# Shaping a minibinder for a bacterial corrinoid adenosyltransferase

The site on this bacterial corrinoid adenosyltransferase poses a problem of mixed chemistry. Its helices are rich in charged and polar side chains, while its loops expose aromatic rings, aliphatic groups and bare backbone. A binder must bury nonpolar surface here without depriving the neighboring polar groups of partners.

Target sequence: MGASSTHGGDDGHTSVPGGGRLSKSHPRIEALGAVDELSAVIGLCRSHLENPELEASLRTIQQRLLILGSELAAEGDAVSRLPQRISAREVTELEEKLASTARRLPDLRAFVLSGGVPAAASLHVARTVCRRAERCVVRLHEETPLPGELRQYLNRLSDVLFAFARLVNQEAGVVDAEWRGSAET

Starting binder, a helical protein of 89 residues: MSLPERLMEEFFEAYRALSGGGGITDIQDAGQIFRQGMAFGDNEELLRYALRRSRDIIEDMLRNSSFSSEVSRSIREILELIDEVEEEI

Predicted starting complex, target first:
């Protein structure tokens, strides 16, 4: 009976030897996975970026996502012992970044069609993955209350990624494709 | 202008008003979902679904963000127009 190579989790339920039970933590596992995926896609965005300011911002955001992931993983009293947390400060960092980036962009007059140069296209993918991660966090919160800053951080991050995609296209001389849709026809 | 056209214009007004602030992707998503619901003709079930999804996004936006009273009013007008469109179908 070696402890190595056991088949934990293969049947869609997590079994824990010794009677410990991973509760119906499916929403927690989904939220953790979504945040990890978001960080990976941001890493892809960084591989396409030549703008050092944006690359550094995304690197910092990935570090914040590690902190956020640790908070999502923590249960009970472990939350109070976390060495770092997402607080209002981290949310404000994103809001300030959004504001400063937006001042470099023209006002929006229509919906933006996602796309452009590879860096911008990948930032739009990151944006949509970020919004899915936010939904996963909302679902987890319904079962296990979470600090509001975790969701707020992801919500603001999607706006930042949107603005970055626009800025990247602008710097490359690519006009964002816009759709000013109406219900005509 | 028809009620659906008025709703689209209100999405664009909110989208423009949020320039540089939080909530832009929420308005983008809600407006796109509504437009997609309309793009498939007169399918009432799809449009009703799209209105519900758009409403969920906008209500959530108001619950989880702070906006100026002017921006908040614009966003709430979207909810009122969603109700009016839904009532017509």
């Amino acid at each position: 009976m070696g402890a190595s190579s056991t088949h934990g989790g293969d049947d869609g339920h997590t079994s824990v030897p010794g009677g410990g039970r991973l509760s119906k933590s499916h929403p927690r596992i989904e939220a953790l996975g979504a945040v990890d995926e978001l960080s990976a896609v941001i890493g892809l965005c960084r591989s396409h970026l030549e703008n050092p300011e944006l690359e550094a911002s995304l690197r910092t955001i990935q570090q914040r996502l590690l902190i956020l992931g640790s908070e999502l993983a923590a249960e009970g009293d472990a939350v109070s012992r976390l060495p770092q947390r997402i607080s209002a400060r981290e949310v404000t960092e994103l809001e300030e970044k959004l504001a400063s980036t937006a001042r470099r962009l023209p006002d929006l007059r229509a919906f933006v069609l996602s796309g452009g140069v590879p860096a911008a296209a990948s930032l739009h993918v990151a944006r949509t993955v970020c919004r899915r991660a936010e939904r996963c966090v909302v679902r987890l919160h319904e079962e296990t209350p979470l600090p509001g800053e975790l969701r707020q951080y992801l919500n603001r991050l999607s706006d930042v990624l949107f603005a970055f995609a626009r800025l990247v296209n602008q710097e490359a001389g690519v006009v964002d494709a816009e759709w000013r849709g109406s219900a005509e026809t | 202008m028809s009620l659906p056209e008025r709703l689209m214009e209100e999405f664009f007004e909110a989208y423009r008003a949020l320039s540089g602030g939080g909530g832009i992707t929420d308005i983008q998503d809600a407006g796109q979902i509504f437009r997609q619901g309309m793009a498939f003709g007169d399918n009432e079930e799809l449009l009703r679904y799209a209105l519900r999804r758009s409403r969920d996004i906008i209500e959530d936006m108001l619950r989880n963000s702070s906006f100026s009273s002017e921006v908040s009013r614009s966003i709430r007008e979207i909810l009122e127009l969603i109700d009016e469109v839904e009532e017509e179908i």

The structures and all effects on binding described here come from prediction, with no laboratory measurement behind them. The starting binder cannot be placed on the target with confidence. Each step makes one or two replacements in the current lead, the best design so far, and is judged against it.

## Step 1: E5M and D26P

Binder E5 in helix 1 becomes methionine, and D26 in helix 2 becomes proline. Neither has contacts that can be assigned yet.

The variant scores below the starting design and is dropped. Its placement is also uncertain, so contacts cannot explain the decline.

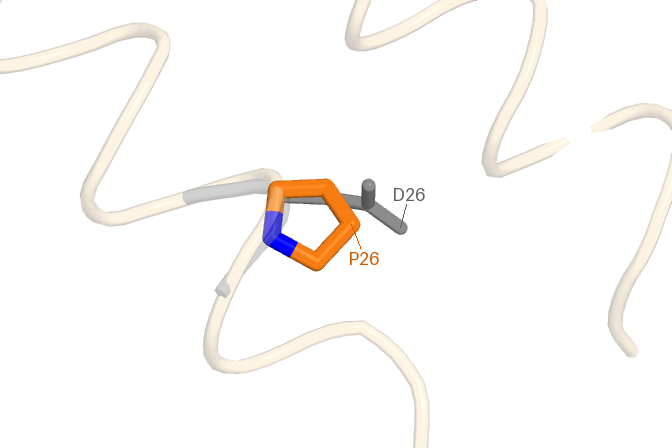
D26P, with the old binder laid onto the new pose and no target residue near enough to draw; close-ups show old side chains in gray, new ones in orange and target residues in blue. These views use one predicted model apiece and draw its polar contacts as dashes; the text goes by what most predictions agree on, which may be fewer bonds.

## Step 2: G20Y

Tyrosine replaces binder G20, in the loop after helix 1, where contacts are still undefined.

The replacement is predicted to be harmless, but brings no gain and is not kept. Even with a large ring added, the binder has no reliable docking position.

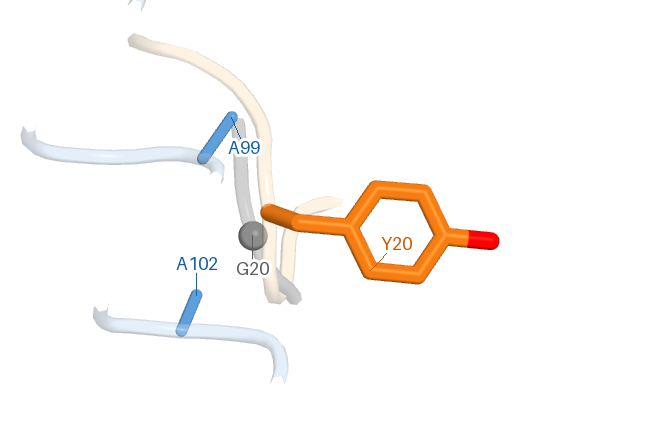
G20Y with target A99 and A102.

## Step 3: G23I

Binder G23, later in the same loop and also without assignable contacts, becomes isoleucine.

This is computed to be unfavorable, and glycine stays. A branched side chain may restrict the turn into helix 2, but the pose is too uncertain to tell.

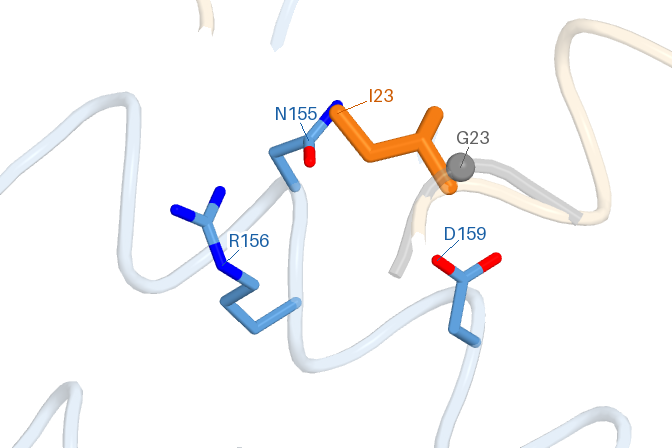
G23I with target N155, R156 and D159.

## Step 4: Y15F

Binder Y15 in helix 1, whose partners are unknown, loses its hydroxyl group.

The variant scores above the starting design and becomes the current lead. There is now a credible pose, with F15 resting against target L108, A110 and F111. This patch is nonpolar, and the likely explanation is that phenylalanine fits it without the cost of burying a hydroxyl.

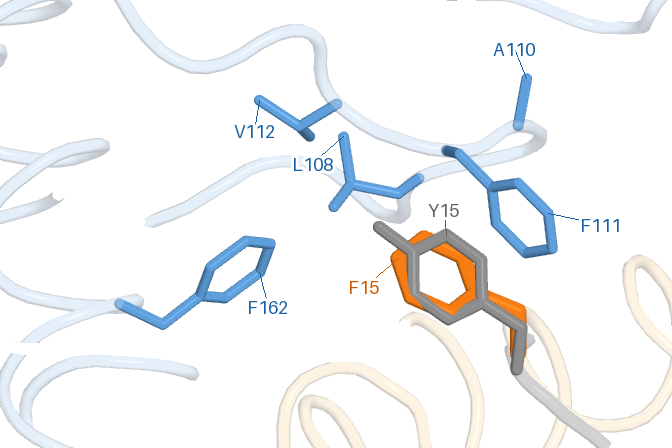
Y15F with target L108, A110, F111, V112 and F162.

## Step 5: Q28I and R35K

Both replacements fall in binder helix 2. Q28 lies against target F111 and F162 and hydrogen-bonds to the backbone of V112, while R35 leans on target W179.

The pair is predicted to be very harmful and is discarded. The binder loses its defined placement. Isoleucine cannot make the glutamine's hydrogen bond, and lysine lacks arginine's flat face for meeting a tryptophan, so either could be responsible.

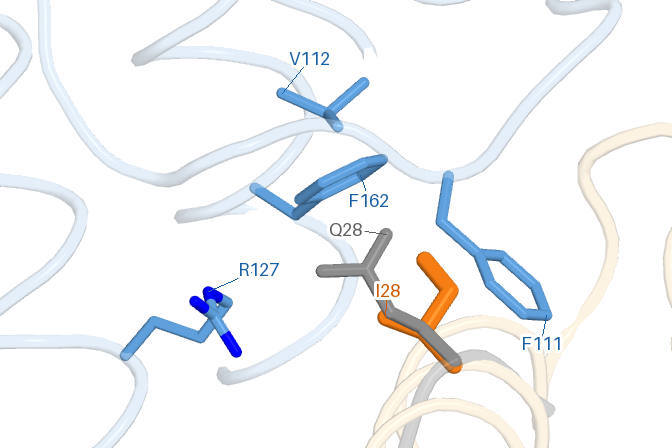
Q28I with target F111, V112, R127 and F162.

## Step 6: F15L and I24A

Two nonpolar binder side chains shrink. F15 covers target L108, A110 and F111, and I24, at the start of helix 2, meets target F162.

The variant scores level with the current lead, which stands. Both smaller residues keep those partners, although binder T25 loses its hydrogen bond to target S158. Nonpolar character seems to matter more here than exact size.

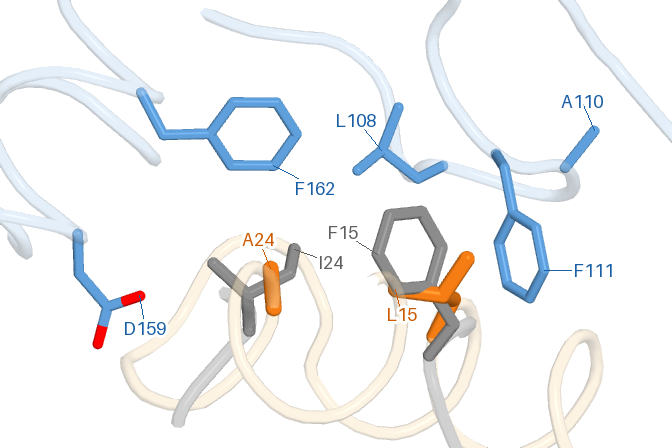
F15L and I24A with target L108, A110, F111, D159 and F162.

## Step 7: T25I and D26V

Two polar residues in binder helix 2 turn aliphatic. T25 sits among target R127, R131, D159 and F162, with hydrogen bonds from its side chain to R131, S158 and D159 and from its backbone to D159. D26 forms a salt bridge with target R131 and a hydrogen bond with N155.

The result scores far below the current lead and is rejected. No dependable pose survives. Covering these polar target groups with side chains unable to bond to them is probably costly, though the two contributions cannot be separated.

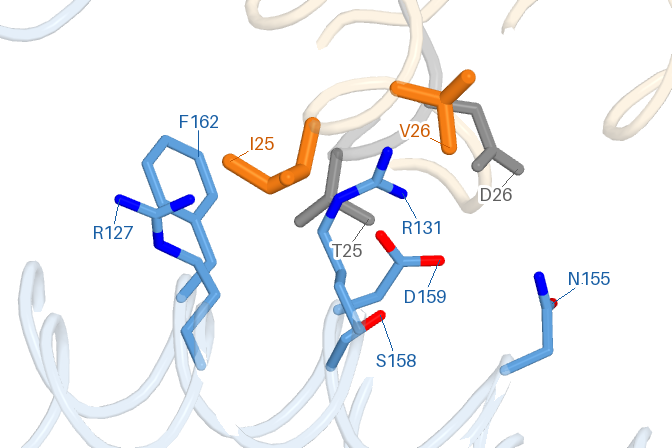
T25I and D26V with target R127, R131, N155, S158, D159 and F162.

## Step 8: S19T

Binder S19, in the loop after helix 1, only grazes target A102 and D107. Threonine adds a methyl group to it.

The replacement is predicted to be harmful, so serine remains. T19 makes no consistent contact with the target. Branching next to the backbone may suit this loop poorly, since the loss of such faint contacts explains little.

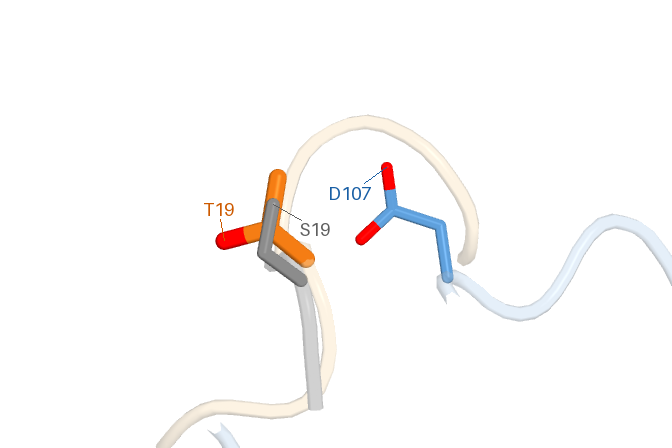
S19T with target D107.

## Step 9: Q28V and N64Y

Valine replaces binder Q28, which meets target F111, F162 and the V112 backbone. Tyrosine replaces N64 in helix 3, which rests against target R151.

This combination is computed to be strongly unfavorable and is dropped. The placement becomes uncertain again. As in step 5, a branched nonpolar residue at 28 accompanies a large loss, suggesting that the hydrogen bond to V112 matters. Both variants carry a second replacement, however, so the case remains open.

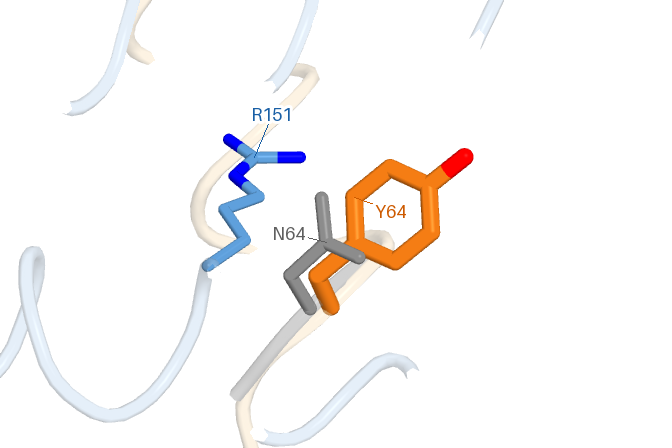
N64Y with target R151, the variant laid onto the earlier design's pose.

## Step 10: F12V

Binder F12 in helix 1, which contacts target A110, F111 and R180, becomes valine.

The outcome is predicted to be neutral, and the current lead is unchanged. V12 only brushes target R109, F111 and R180, and the salt bridge from binder E9 to target R180 disappears. Neither the ring nor that bridge appears essential.

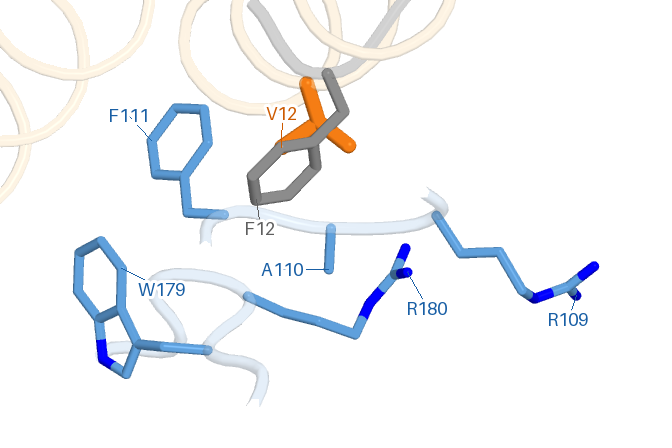
F12V with target R109, A110, F111, W179 and R180.

## Step 11: G31D and D60Q

Binder G31 in helix 2, in faint contact with target F111, gains a carboxylate. D60 in helix 3, which forms a salt bridge with target R151, loses its charge.

The pair scores far below the current lead and is not retained. The binder can no longer be placed reliably. Aspartate would put a charge beside an aromatic ring, while glutamine gives up an ion pair, and either might account for the drop.

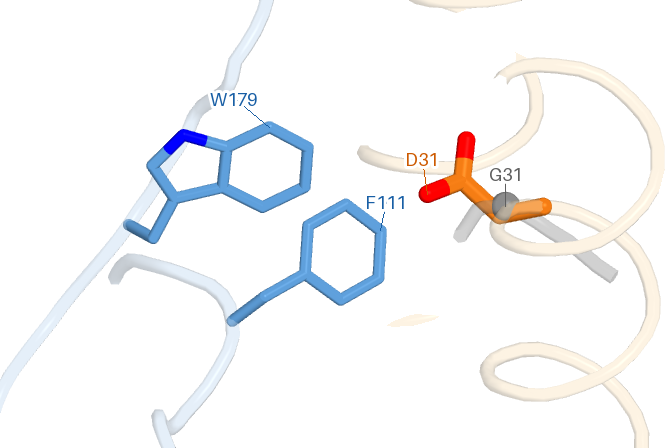
G31D with target F111 and W179.

## Step 12: F12L and N64R

Leucine replaces binder F12, the neighbor of target A110, F111 and R180. Arginine replaces N64, next to target R151.

Together they are predicted to be harmless but no improvement, and are left behind. L12 keeps F111 and R180, binder R16 gains a hydrogen bond to the target R109 backbone, and binder Q32 shifts from F111 to W179. R64 hydrogen-bonds to target N155 but approaches the positive R156, so gains and repulsion may cancel.

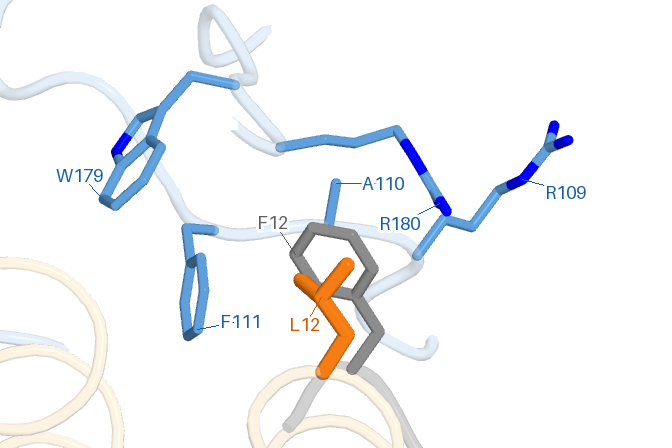
F12L with target R109, A110, F111, W179 and R180.

## Step 13: F12L and Q32E

The same leucine at binder position 12 is now paired with glutamate at 32 in helix 2. Beforehand, F12 touches target A110, F111 and R180, and Q32 lies against F111.

This pairing is computed to be favorable and becomes the current lead. L12 contacts F111 and R180, while E32 just reaches target W179. Binder R16 settles against target R109 and bonds to its backbone. That bond appears in both leucine variants, so leucine may make room for it. The difference from step 12 could reflect either adding E32 or omitting R64.

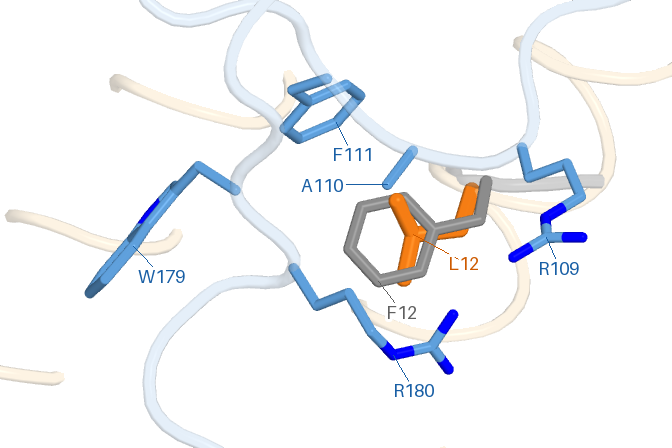
F12L with target R109, A110, F111, W179 and R180.

## Step 14: S19N and G31A

Binder S19, in marginal contact with target A102 and D107, becomes asparagine. G31, just within reach of target F111, becomes alanine.

The variant scores above the current lead, and both replacements carry forward. N19 lies against target D107 and hydrogen-bonds to it and to the L108 backbone. A31 sits against F111, and binder L12 picks up target A110. The amide seems to reach partners that serine and threonine miss, while alanine offers the ring an uncharged methyl and generally steadies a helix. Either or both may supply the gain.

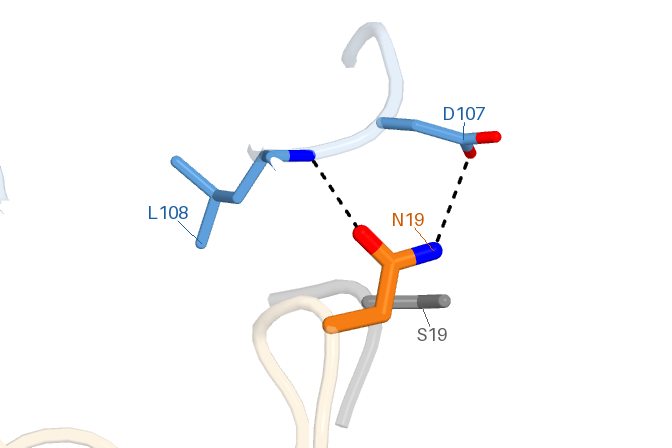
S19N with target D107 and L108.

## Step 15: M8N and E32I

Binder M8 in helix 1 touches target G181, and E32 now rests on target W179. They become asparagine and isoleucine, respectively.

The pair is predicted to be harmful and is set aside. Yet N8 keeps G181 and bonds to the target R180 backbone, I32 keeps W179, and binder R35 gains a bond to the G181 backbone. The contacts do not explain the decline, though asparagine's weak helix preference might contribute.

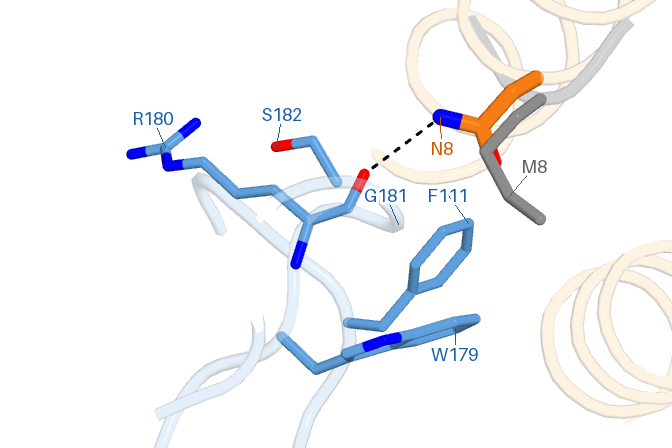
M8N with target F111, W179, R180, G181 and S182.

## Step 16: G22I and R35Y

Isoleucine replaces binder G22, a loop residue that skims target L98 and D159. Tyrosine replaces R35, which lies against target W179.

These replacements are predicted to be helpful, and the variant takes over as the current lead. I22 contacts target E95 and R156, presumably along their aliphatic portions, and Y35 spans W179 and G181. Both plausibly bury more surface, but neither is tested alone.

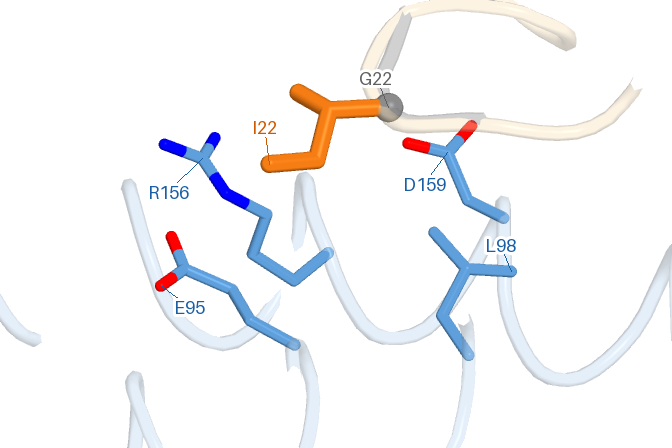
G22I with target E95, L98, R156 and D159.

## Step 17: F11Y and F15L

In binder helix 1, F11 has only glancing contact with target F111, while F15 now meets L108, A110, F111 and F162. They become tyrosine and leucine.

The variant scores about the same as the current lead and is not adopted. Y11 stays peripheral, L15 keeps all but F162, and binder L12 gains contact with target R180. As in step 6, leucine appears adequate for this nonpolar patch.

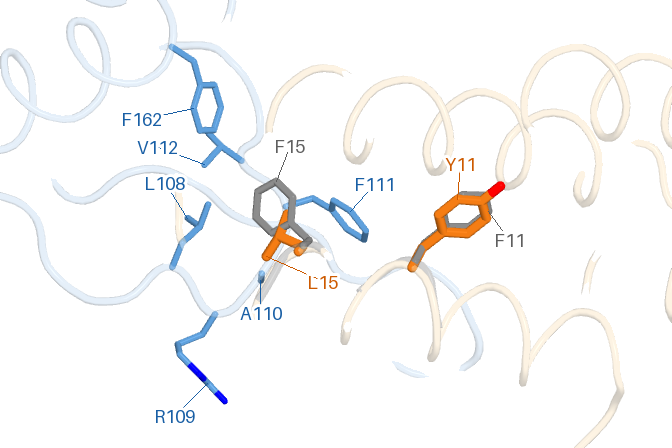
F15L and F11Y with target L108, R109, A110, F111, V112 and F162.

## Step 18: D29E and G41S

Binder D29 in helix 2 lies against target R131 and forms a salt bridge with it. G41, in the following loop, has no lasting target contact. They become glutamate and serine.

The pair is computed to be neutral, leaving the current lead in place. E29 preserves the bridge and S41 stays clear of the target. R131 seems to accept either length of acidic side chain.

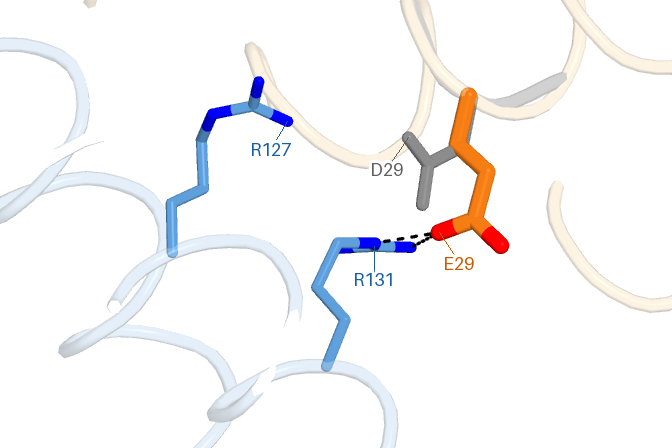
D29E with target R127 and R131.

## The resulting design

The best design is that of step 16, carrying F12L, Y15F, S19N, G22I, G31A, Q32E and R35Y. It scores far above the start and has a confidently predicted interface.

Final sequence: MSLPERLMEEFLEAFRALNGGIGITDIQDAAEIFYQGMAFGDNEELLRYALRRSRDIIEDMLRNSSFSSEVSRSIREILELIDEVEEEI

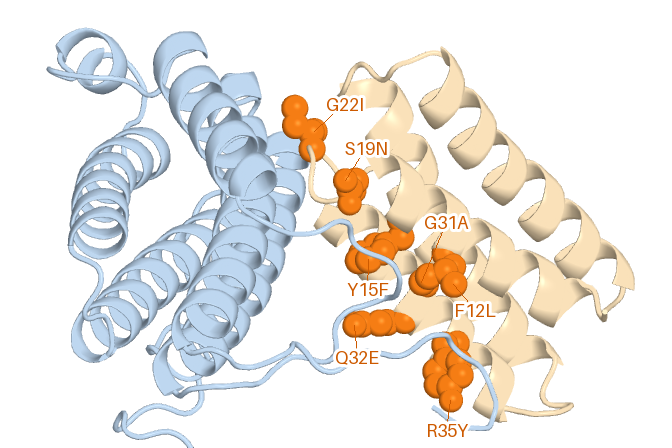
The whole final complex, with the target in pale blue, the binder in pale orange and side chains that differ from the start as orange spheres.

## What this target wants

The predictions favor nonpolar cover for target L108, A110, F111 and F162, supplied by binder positions 12, 15, 24 and 31. Position 15 takes phenylalanine or leucine, and removing its tyrosine hydroxyl is the only gain traced to a single replacement. Leucine at 12 and alanine at 31 appear in favorable pairs, as do isoleucine at 22 and tyrosine at 35, which extend the contact toward target R156 and W179.

Around that patch, the predictions favor specific polar partners. Binder R16, N19 and Q28 bond to the target backbone at R109, L108 and V112. Binder T25 bonds to target R131, S158 and D159, and the backbone of binder G23 also meets D159. Acidic side chains at binder 26 and 29 pair with target R131, and one at 60 pairs with R151.

The modelled results argue against threonine at 19 and isoleucine at 23. The largest predicted losses come from variants that make 25 and 26 or 28 nonpolar, or that charge 31 while neutralizing 60, although these paired replacements leave individual blame uncertain.